# Fitting a nanobody to a helical face of a PRD protein

A surface built from helices poses a particular problem of recognition. Most of its backbone groups are already hydrogen-bonded to one another, so a partner must match a patchwork of nonpolar, polar and charged side chains, and can find free backbone mainly where helices end. Here a nanobody (VHH) meets such a surface on a PRD domain-containing protein from Bacillaceae.

Target sequence: MNQIQLEEKLSILLTSRVITKNAFNTTLNTFVFLSEKLKKEVIKDSEMFWTHMAMALTRIKEGESEEVPANAIINEMYETPYKSAIEEVIDFIHSLAGLELPEGELVYFYLHLHKVIESNK

Starting nanobody: DVQLVESGGGLVQAGGSLRLSCAASGFTVSDVSMYWGRQAPGKGREWVSGIADEEDYPAYASSVKGRFTISRDNAKNTLYLQMNNLKPEDTALYYCAKGPTYGEPKTYWGQGTQVTVSS

Folding the sequences together gives this model.
């Protein structure tokens, strides 16, 4: 998907009050940031990630979080060649959203950012 | 019209300090998340630090953490980057940025301010 397509999807969620303005803006900014890192205007196989991100950021602001079995999934996180890039993207998300992802979401973001980067290298 | 004007760059010796300013017009800095980036000669753009729209929630790239501080003065509509213990590898064109928001799909950044750190 490209930036225009993502903005259209996020606009529906925002105007329907499914996501917050902060989640909309942070998700769209993260798309632009990742697009520049990948040097790609189209980021393939990413729609589910962006939708999840916007919804997760909204839930976290509302005081919800998911519990995740820690050790098996955390070990999976350490086995990516993209660890530096993923951590930079996550730090960018934290700075713009004004929050830190709880552990369950952090695991999800790591795994899916690995897949997105792998599909668009 | 959205405008971002960086200032405060210059030549400084390693270990020195600089404070960068980003004067914003056409929007309110407290209403949006903002960030500083930099571009060294022959390299791609690098994110340096960001700050959230709703709270003073700063974050930093690992290469500058503990040395740089982002802040904003909402009364002056200005974003700041305090840079301490500067290293030659911090030499770059520094720019502030306002990324896309609902109703404003463009990314805006200024022309940047040059920081040069001599050894």
């Amino acid at each position: 998907m490209n930036q225009i397509q993502l903005e259209e999807k996020l606009s529906i969620l925002l105007t329907s009050r499914v996501i917050t303005k902060n989640a909309f803006n942070t998700t769209l900014n993260t798309f632009v940031f990742l697009s520049e890192k990948l040097k790609k205007e189209v980021i393939k196989d990413s729609e589910m990630f962006w939708t999840h991100m916007a919804m997760a950021l909204t839930r976290i602001k509302e005081g919800e979080s998911e519990e995740v079995p820690a050790n098996a999934i955390i070990n999976e996180m350490y086995e990516t060649p993209y660890k530096s890039a993923i951590e930079e993207v996550i730090d960018f998300i934290h700075s713009l959203a004004g929050l830190e992802l709880p552990e369950g979401e952090l695991v999800y973001f790591y795994l899916h950012l690995h897949k997105v980067i792998e599909s668009n290298k | 019209d959205v405008q971002l004007v960086e200032s405060g760059g210059g030549l400084v010796q390693a270990g020195g300090s600089l404070r960068l300013s980003c004067a914003a017009s056409g929007f309110t800095v407290s209403d949006v998340s903002m960030y500083w980036g930099r571009q060294a000669p022959g390299k791609g753009r690098e994110w340096v630090s960001g700050i959230a729209d709703e709270e003073d929630y700063p974050a930093y790239a690992s290469s500058v953490k503990g040395r740089f501080t982002i802040s904003r003065d909402n009364a002056k509509n200005t974003l700041y980057l305090q840079m301490n213990n500067l290293k030659p590898e911090d030499t770059a064109l520094y720019y502030c940025a306002k990324g896309p928001t609902y109703g404003e799909p463009k990314t805006y950044w200024g022309q940047g301010t040059q920081v040069t750190v001599s050894s």

Numbering runs sequentially along each chain and follows no antibody scheme. Nothing here is measured in a laboratory: the structures and the effect of every edit are computed predictions.

At the start, the binder's CDR3 loop lies across target N25, L28, N29 and V32. CDR1 and CDR2 meet the helix carrying target F92, S95 and L96, while the binder's framework residues R45 and W47 also reach the site. Each variant is made from the best design so far, called the template, and compared with it.

## 1. P100L and Y102T

With P100L and Y102T together in CDR3, predicted affinity decreases. Leucine keeps the proline's backbone hydrogen bond to target N29 and its packing against N29 and V32, but loses target L28. The tyrosine rests on target L14 and F24 and bonds through its backbone to N25, whereas threonine only grazes target E7 and F24. Binder T101 also loses its contact with target N25.

New polar contacts from binder E55, G103 and E104, to target K61, E7 and Q3 respectively, apparently cannot repay the lost packing. Neither edit can be blamed alone, and both are discarded.

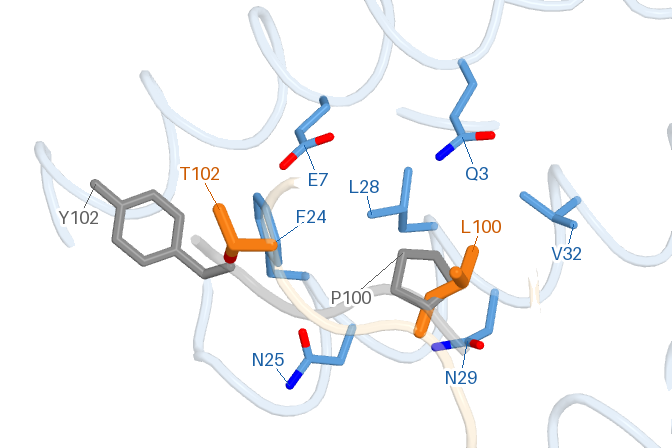
P100L and Y102T near target F24, N25, L28, N29 and V32, with old side chains in gray, new ones in orange and target residues in blue. The close-ups each come from a single predicted structure, whose polar contacts are dashed; the text counts only contacts that most of the models share.

## 2. G99A

The CDR3 edit G99A sharply decreases predicted affinity. Glycine makes only glancing contact with target N29, yet one added methyl group leaves the nanobody without a reliable modelled placement. The position may have no room for a side chain, or the loop may need backbone angles that only glycine adopts easily. The template keeps G99.

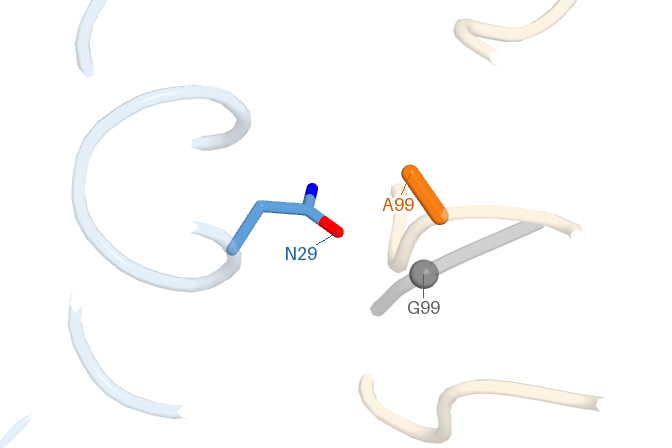
G99A beside target N29.

## 3. Y35V

Predicted affinity decreases steeply with Y35V in CDR1. The tyrosine packs against target F92, an aromatic pairing that a short, branched valine would struggle to reproduce. Loss of that contact is a likely cause, although the variant's complex is too uncertain to show what valine does. Tyrosine stays.

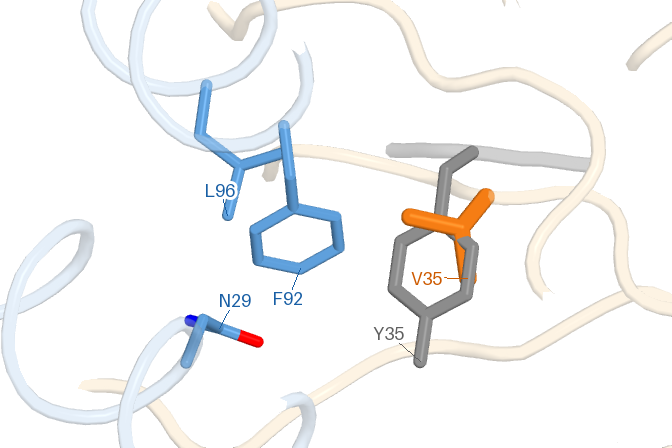
Y35V with target N29, F92 and L96.

## 4. A59Y

A59Y in CDR2 leaves predicted affinity essentially unchanged. Alanine sits against target S95; tyrosine keeps that contact, extends to target H94 and E100, and hydrogen-bonds to the latter. The added contacts bring no evident benefit, perhaps because stripping water from the polar groups costs as much as the new interactions return. The edit is not carried forward.

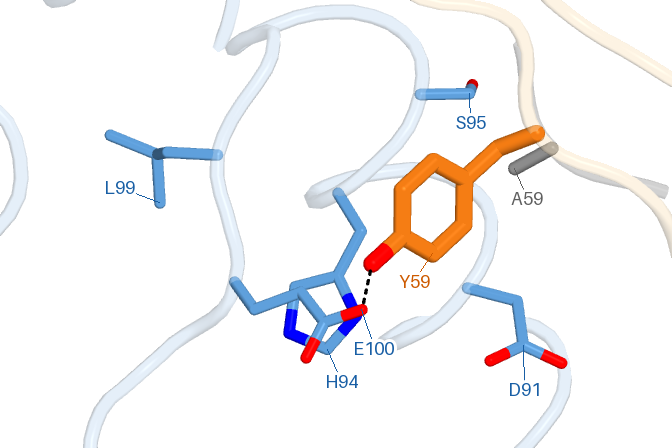
A59Y among target D91, H94, S95, L99 and E100.

## 5. D53E

With D53E in CDR2, predicted affinity holds about level. Aspartate hydrogen-bonds to target N22, while the longer glutamate merely brushes target N22 and N25. This particular bond therefore seems dispensable, at least while the side chain remains acidic. The template keeps aspartate.

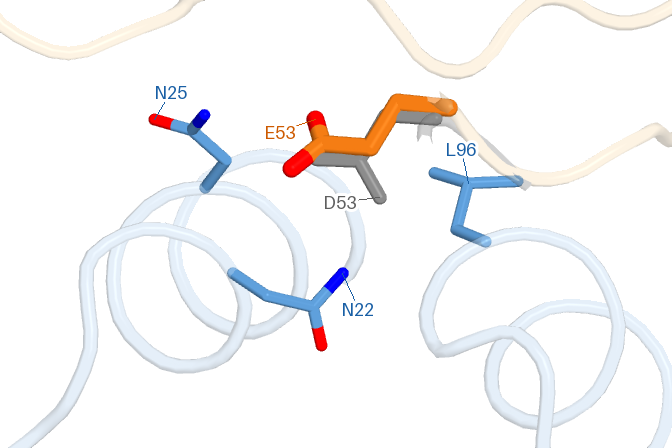
D53E near target N22, N25 and L96.

## 6. P100H

P100H brings a large decrease in predicted affinity. Histidine retains the packing against target L28 and V32 and the backbone bond to N29, and adds hydrogen bonds to target Q3 and N29. It no longer packs against N29, however, and binder P105 loses its backbone bond to target Q3.

These exchanges hardly explain so large a penalty. One possibility is that a bulky, polar ring is costly to fit so close to the helix. The edit is dropped.

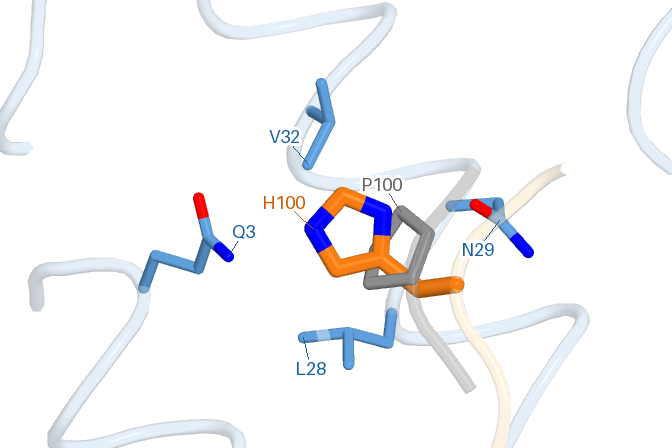
P100H with target Q3, L28, N29 and V32.

## 7. A52E

When CDR2 carries A52E, predicted affinity decreases greatly. In the template, the backbone of A52 hydrogen-bonds to the backbone of target S95, which holds the two chains close together. The variant yields no trustworthy arrangement of the complex. A long, charged side chain plausibly crowds this junction, and carbonyl oxygens at the end of the target helix would be poor neighbours for a carboxylate. Alanine remains.

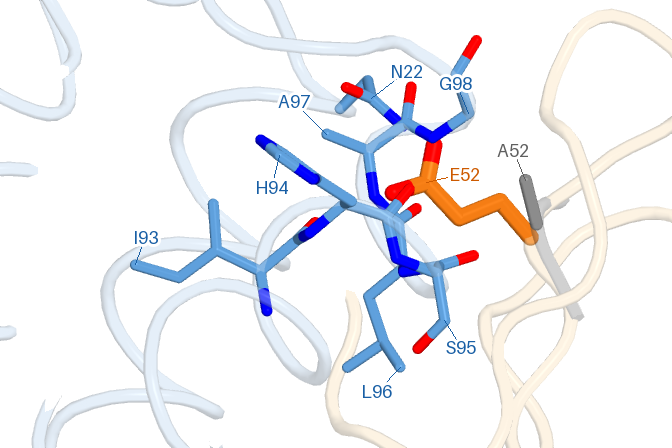
A52E, laid onto the template's pose, near target N22 and the stretch from I93 to G98.

## 8. A52S and G99L

Combining A52S with G99L strongly decreases predicted affinity. The binding geometry becomes uncertain, so neither the backbone bond from position 52 to target S95 nor the light touch of position 99 on target N29 can be followed. Since even alanine is poorly tolerated at 99, leucine is the natural suspect, but this pair cannot separate the two edits. Neither is kept.

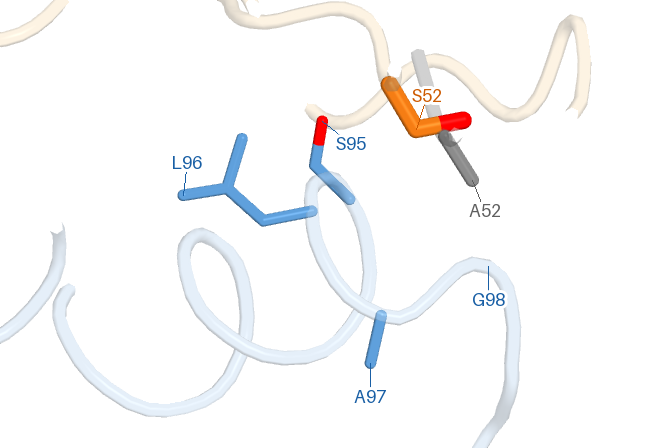
A52S, one edit of the pair, with target S95, L96, A97 and G98.

## 9. E54G

E54G in CDR2 decreases predicted affinity. Glutamate forms a salt bridge with target K61, and glycine makes no persistent contact in its place. Loss of the charge pair is the simplest reading, though a more flexible loop could add to the cost. The template retains E54.

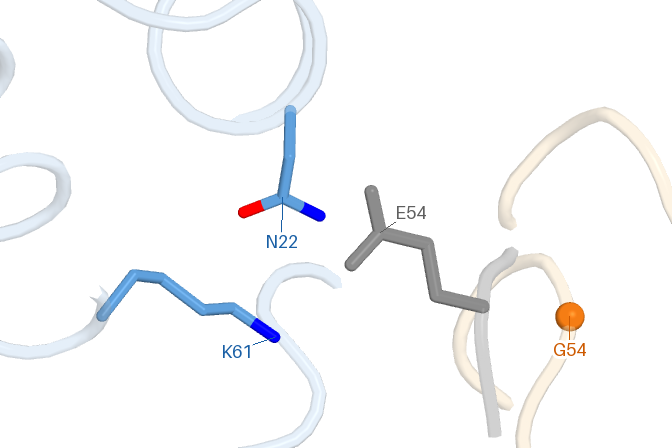
E54G near target N22 and K61.

## 10. P105L

Predicted affinity is about the same after P105L in CDR3. The backbone hydrogen bond to target Q3 survives, and leucine adds packing against target E7. The proline ring thus appears unnecessary for that bond, and a hydrocarbon laid against a charged residue may offer little. The template is unchanged.

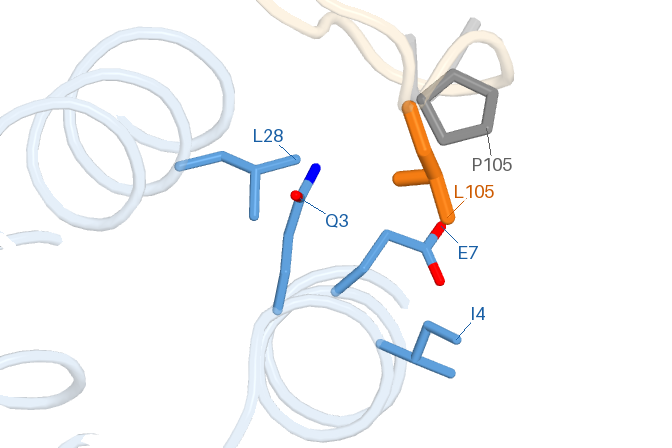
P105L with target Q3, I4, E7 and L28.

## 11. G99H

A steep decrease in predicted affinity follows G99H. Where glycine just reaches target N29, histidine gives a complex too uncertain for contacts to be assigned. A methyl group and an imidazole ring have now each had the same effect, which points to a need for glycine's small size or conformational freedom. Glycine is retained.

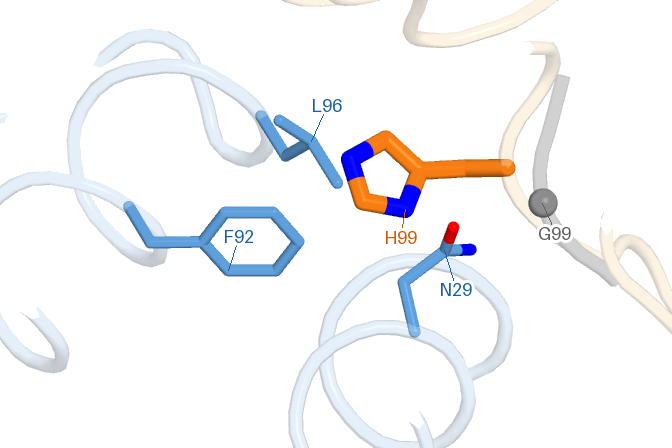
G99H, laid onto the template's pose, with target N29, F92 and L96.

## 12. I51T and Y102W

With I51T in CDR2 and Y102W in CDR3, predicted affinity decreases sharply, and the nanobody can no longer be placed with confidence. In the template, I51 scarcely meets target S95, while Y102 lies on target L14 and F24 with its backbone bonded to N25.

Tryptophan may be too large for that patch, or threonine may weaken the nanobody's own core beneath CDR2. The variant does not distinguish these possibilities, and both edits are set aside.

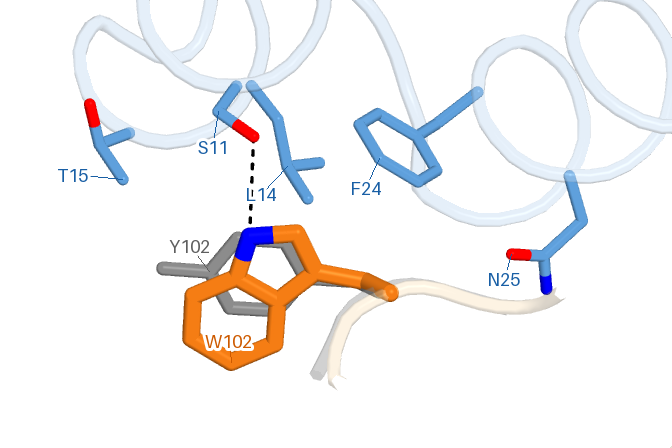
Y102W, one edit of the pair, among target S11, L14, T15, F24 and N25.

## 13. D53L

The edit D53L decreases predicted affinity. Leucine gives up the hydrogen bond to target N22 and finds no lasting contact of its own. Glutamate also loses that bond without penalty, so the bond alone is an unlikely explanation. More probably, this part of the loop favors an acidic or at least polar residue over a hydrophobic one. Aspartate stays.

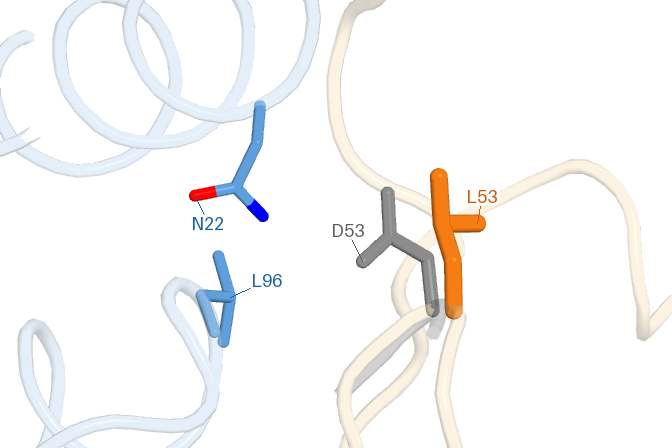
D53L near target N22 and L96.

## 14. E55N and G103E

With E55N in CDR2 and G103E in CDR3, predicted affinity increases. Neither original residue engages the target consistently. Now N55 packs against target G98 and hydrogen-bonds to its backbone, while E103 lies along target K21 and forms a salt bridge with it. Binder Y57 also gains packing against target H94.

Both edits make chemical sense: an amide can donate a hydrogen bond where a carboxylate cannot, and the new glutamate complements a lysine. Their separate shares are unknown, and the two enter the template together.

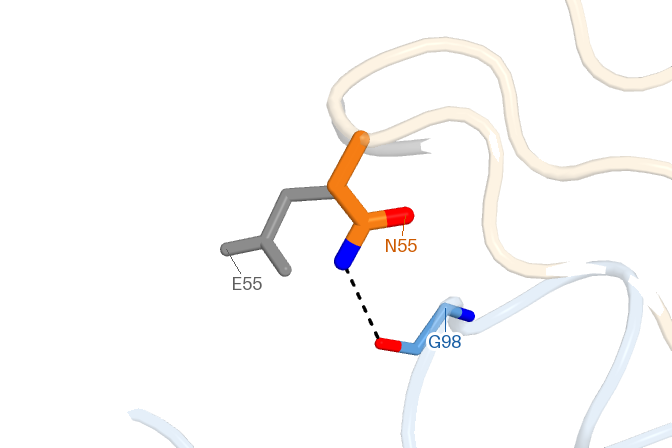
E55N, one edit of the pair, beside target G98.

## 15. P100A

P100A increases predicted affinity. Alanine preserves the backbone bond to target N29 and the packing against L28, but gives up proline's packing against target N29 and V32. Binder E103 also stops packing against target K21, although their salt bridge remains.

The contacts alone do not explain the gain. Given the results with leucine and histidine, a reasonable inference is that a small side chain lets the loop settle against the helix with less strain. A100 joins the template.

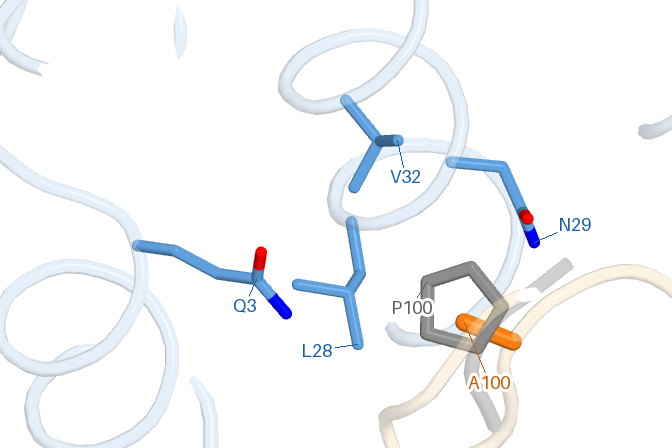
P100A with target Q3, L28, N29 and V32.

## 16. A100L

Predicted affinity decreases with A100L. Leucine keeps alanine's contacts and adds packing against target N29, and binder E103 again packs against target K21. Binder P105, however, loses its backbone bond to target Q3, as it does with histidine at 100. Bulk here seems to disturb the seating of the loop by more than the extra contact is worth. The template keeps alanine.

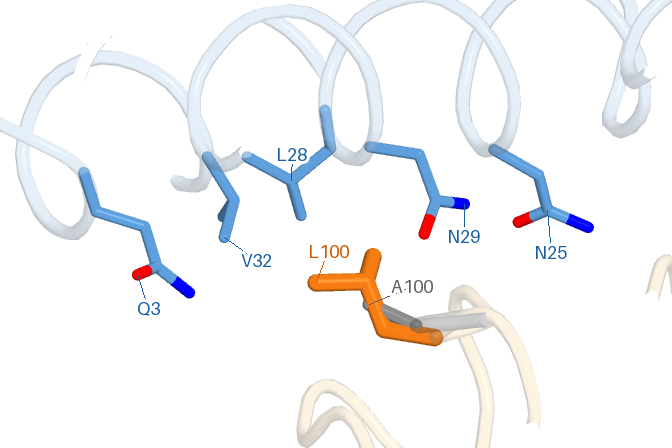
A100L among target Q3, N25, L28, N29 and V32.

## 17. T107V

The CDR3 edit T107V gives an increase in predicted affinity. Threonine only skims target N29 and V32, whereas valine packs against V32. The two side chains have nearly the same shape, differing by a methyl in place of a hydroxyl, so the gain probably comes from presenting a nonpolar group to a nonpolar neighbour. V107 is carried forward.

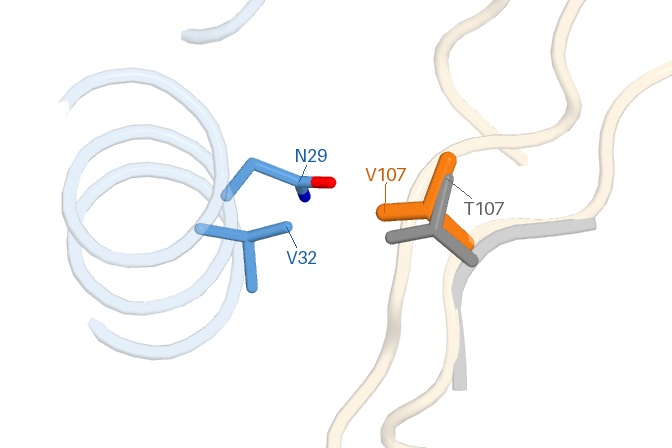
T107V beside target N29 and V32.

## 18. K106R

K106R in CDR3 makes no appreciable difference to predicted affinity. Neither lysine nor arginine maintains contact with the target, and the positive charge is conserved, so the interface has little reason to respond. Lysine remains in the template.

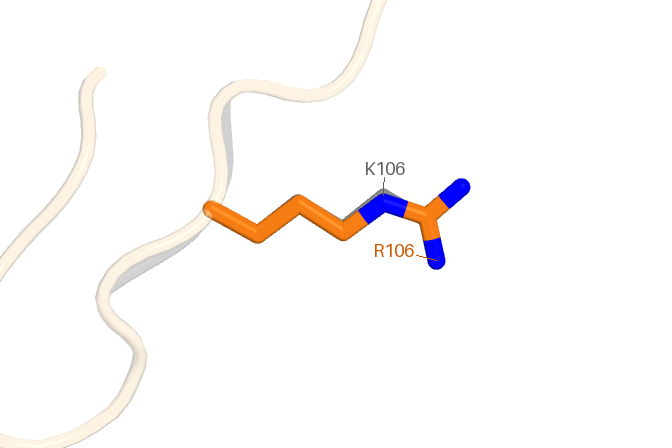
K106R, with no target residue close enough to be drawn.

## 19. A52S

With A52S alone, predicted affinity stays roughly where it is. Serine keeps the backbone-to-backbone bond with target S95, packs against target L96 and hydrogen-bonds to its backbone. Binder D53 also regains its bond to target N22, which is absent from the current template.

These additions bring no net gain, possibly because they replace bonds to water. Serine's tolerance here supports the inference that G99L causes the decrease in variant 8. The template keeps alanine.

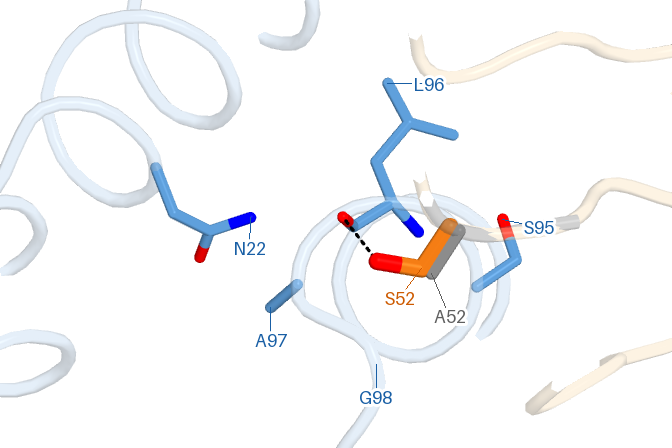
A52S with target N22, S95, L96, A97 and G98.

## The resulting design

The best design is variant 17, which carries E55N, P100A, G103E and T107V. Its predicted affinity is far higher than that of the starting nanobody, and its interface is modelled with confidence, though actual binding remains untested.

Final nanobody: DVQLVESGGGLVQAGGSLRLSCAASGFTVSDVSMYWGRQAPGKGREWVSGIADENDYPAYASSVKGRFTISRDNAKNTLYLQMNNLKPEDTALYYCAKGATYEEPKVYWGQGTQVTVSS

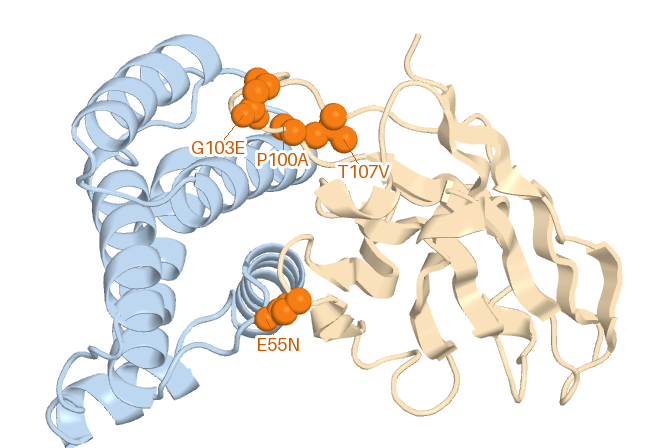
The whole final complex, with the target in pale blue, the binder in pale orange and the side chains that differ from the start as orange spheres.

## What this target wants from a binder

The predictions favor aromatic side chains over the target's nonpolar patches: binder Y35 on target F92, and binder Y102 on target L14 and F24, although Y102 is changed only in paired edits. A small hydrophobic residue, valine, suits binder position 107 opposite target V32. Binder W47 covers target F33, D91 and F92, and binder Y57 lies against target H94 and the loop from G98 to E100, but neither is tested by an edit. The same holds for the contact of binder S33 with target L96 and the salt bridge from binder R45 to target E36.

Around these patches, the predictions favor matched charges and polar groups. Binder E54 pairs with target K61, and position 53 does better with an acid than with leucine. Binder E103 at target K21 and binder N55 at the backbone of target G98 are favored as a pair.

Where the binder's backbone runs close to the helices, small residues are preferred: glycine at 99, alanine at 100, and alanine or serine at 52. The predictions argue against a side chain at 99, bulk at 100, glutamate at 52, and removal of the ring at 35 or the acid at 54. Extra contacts at 59 and 105 leave predicted affinity level, so on this surface a new contact is not enough reason to enlarge a side chain.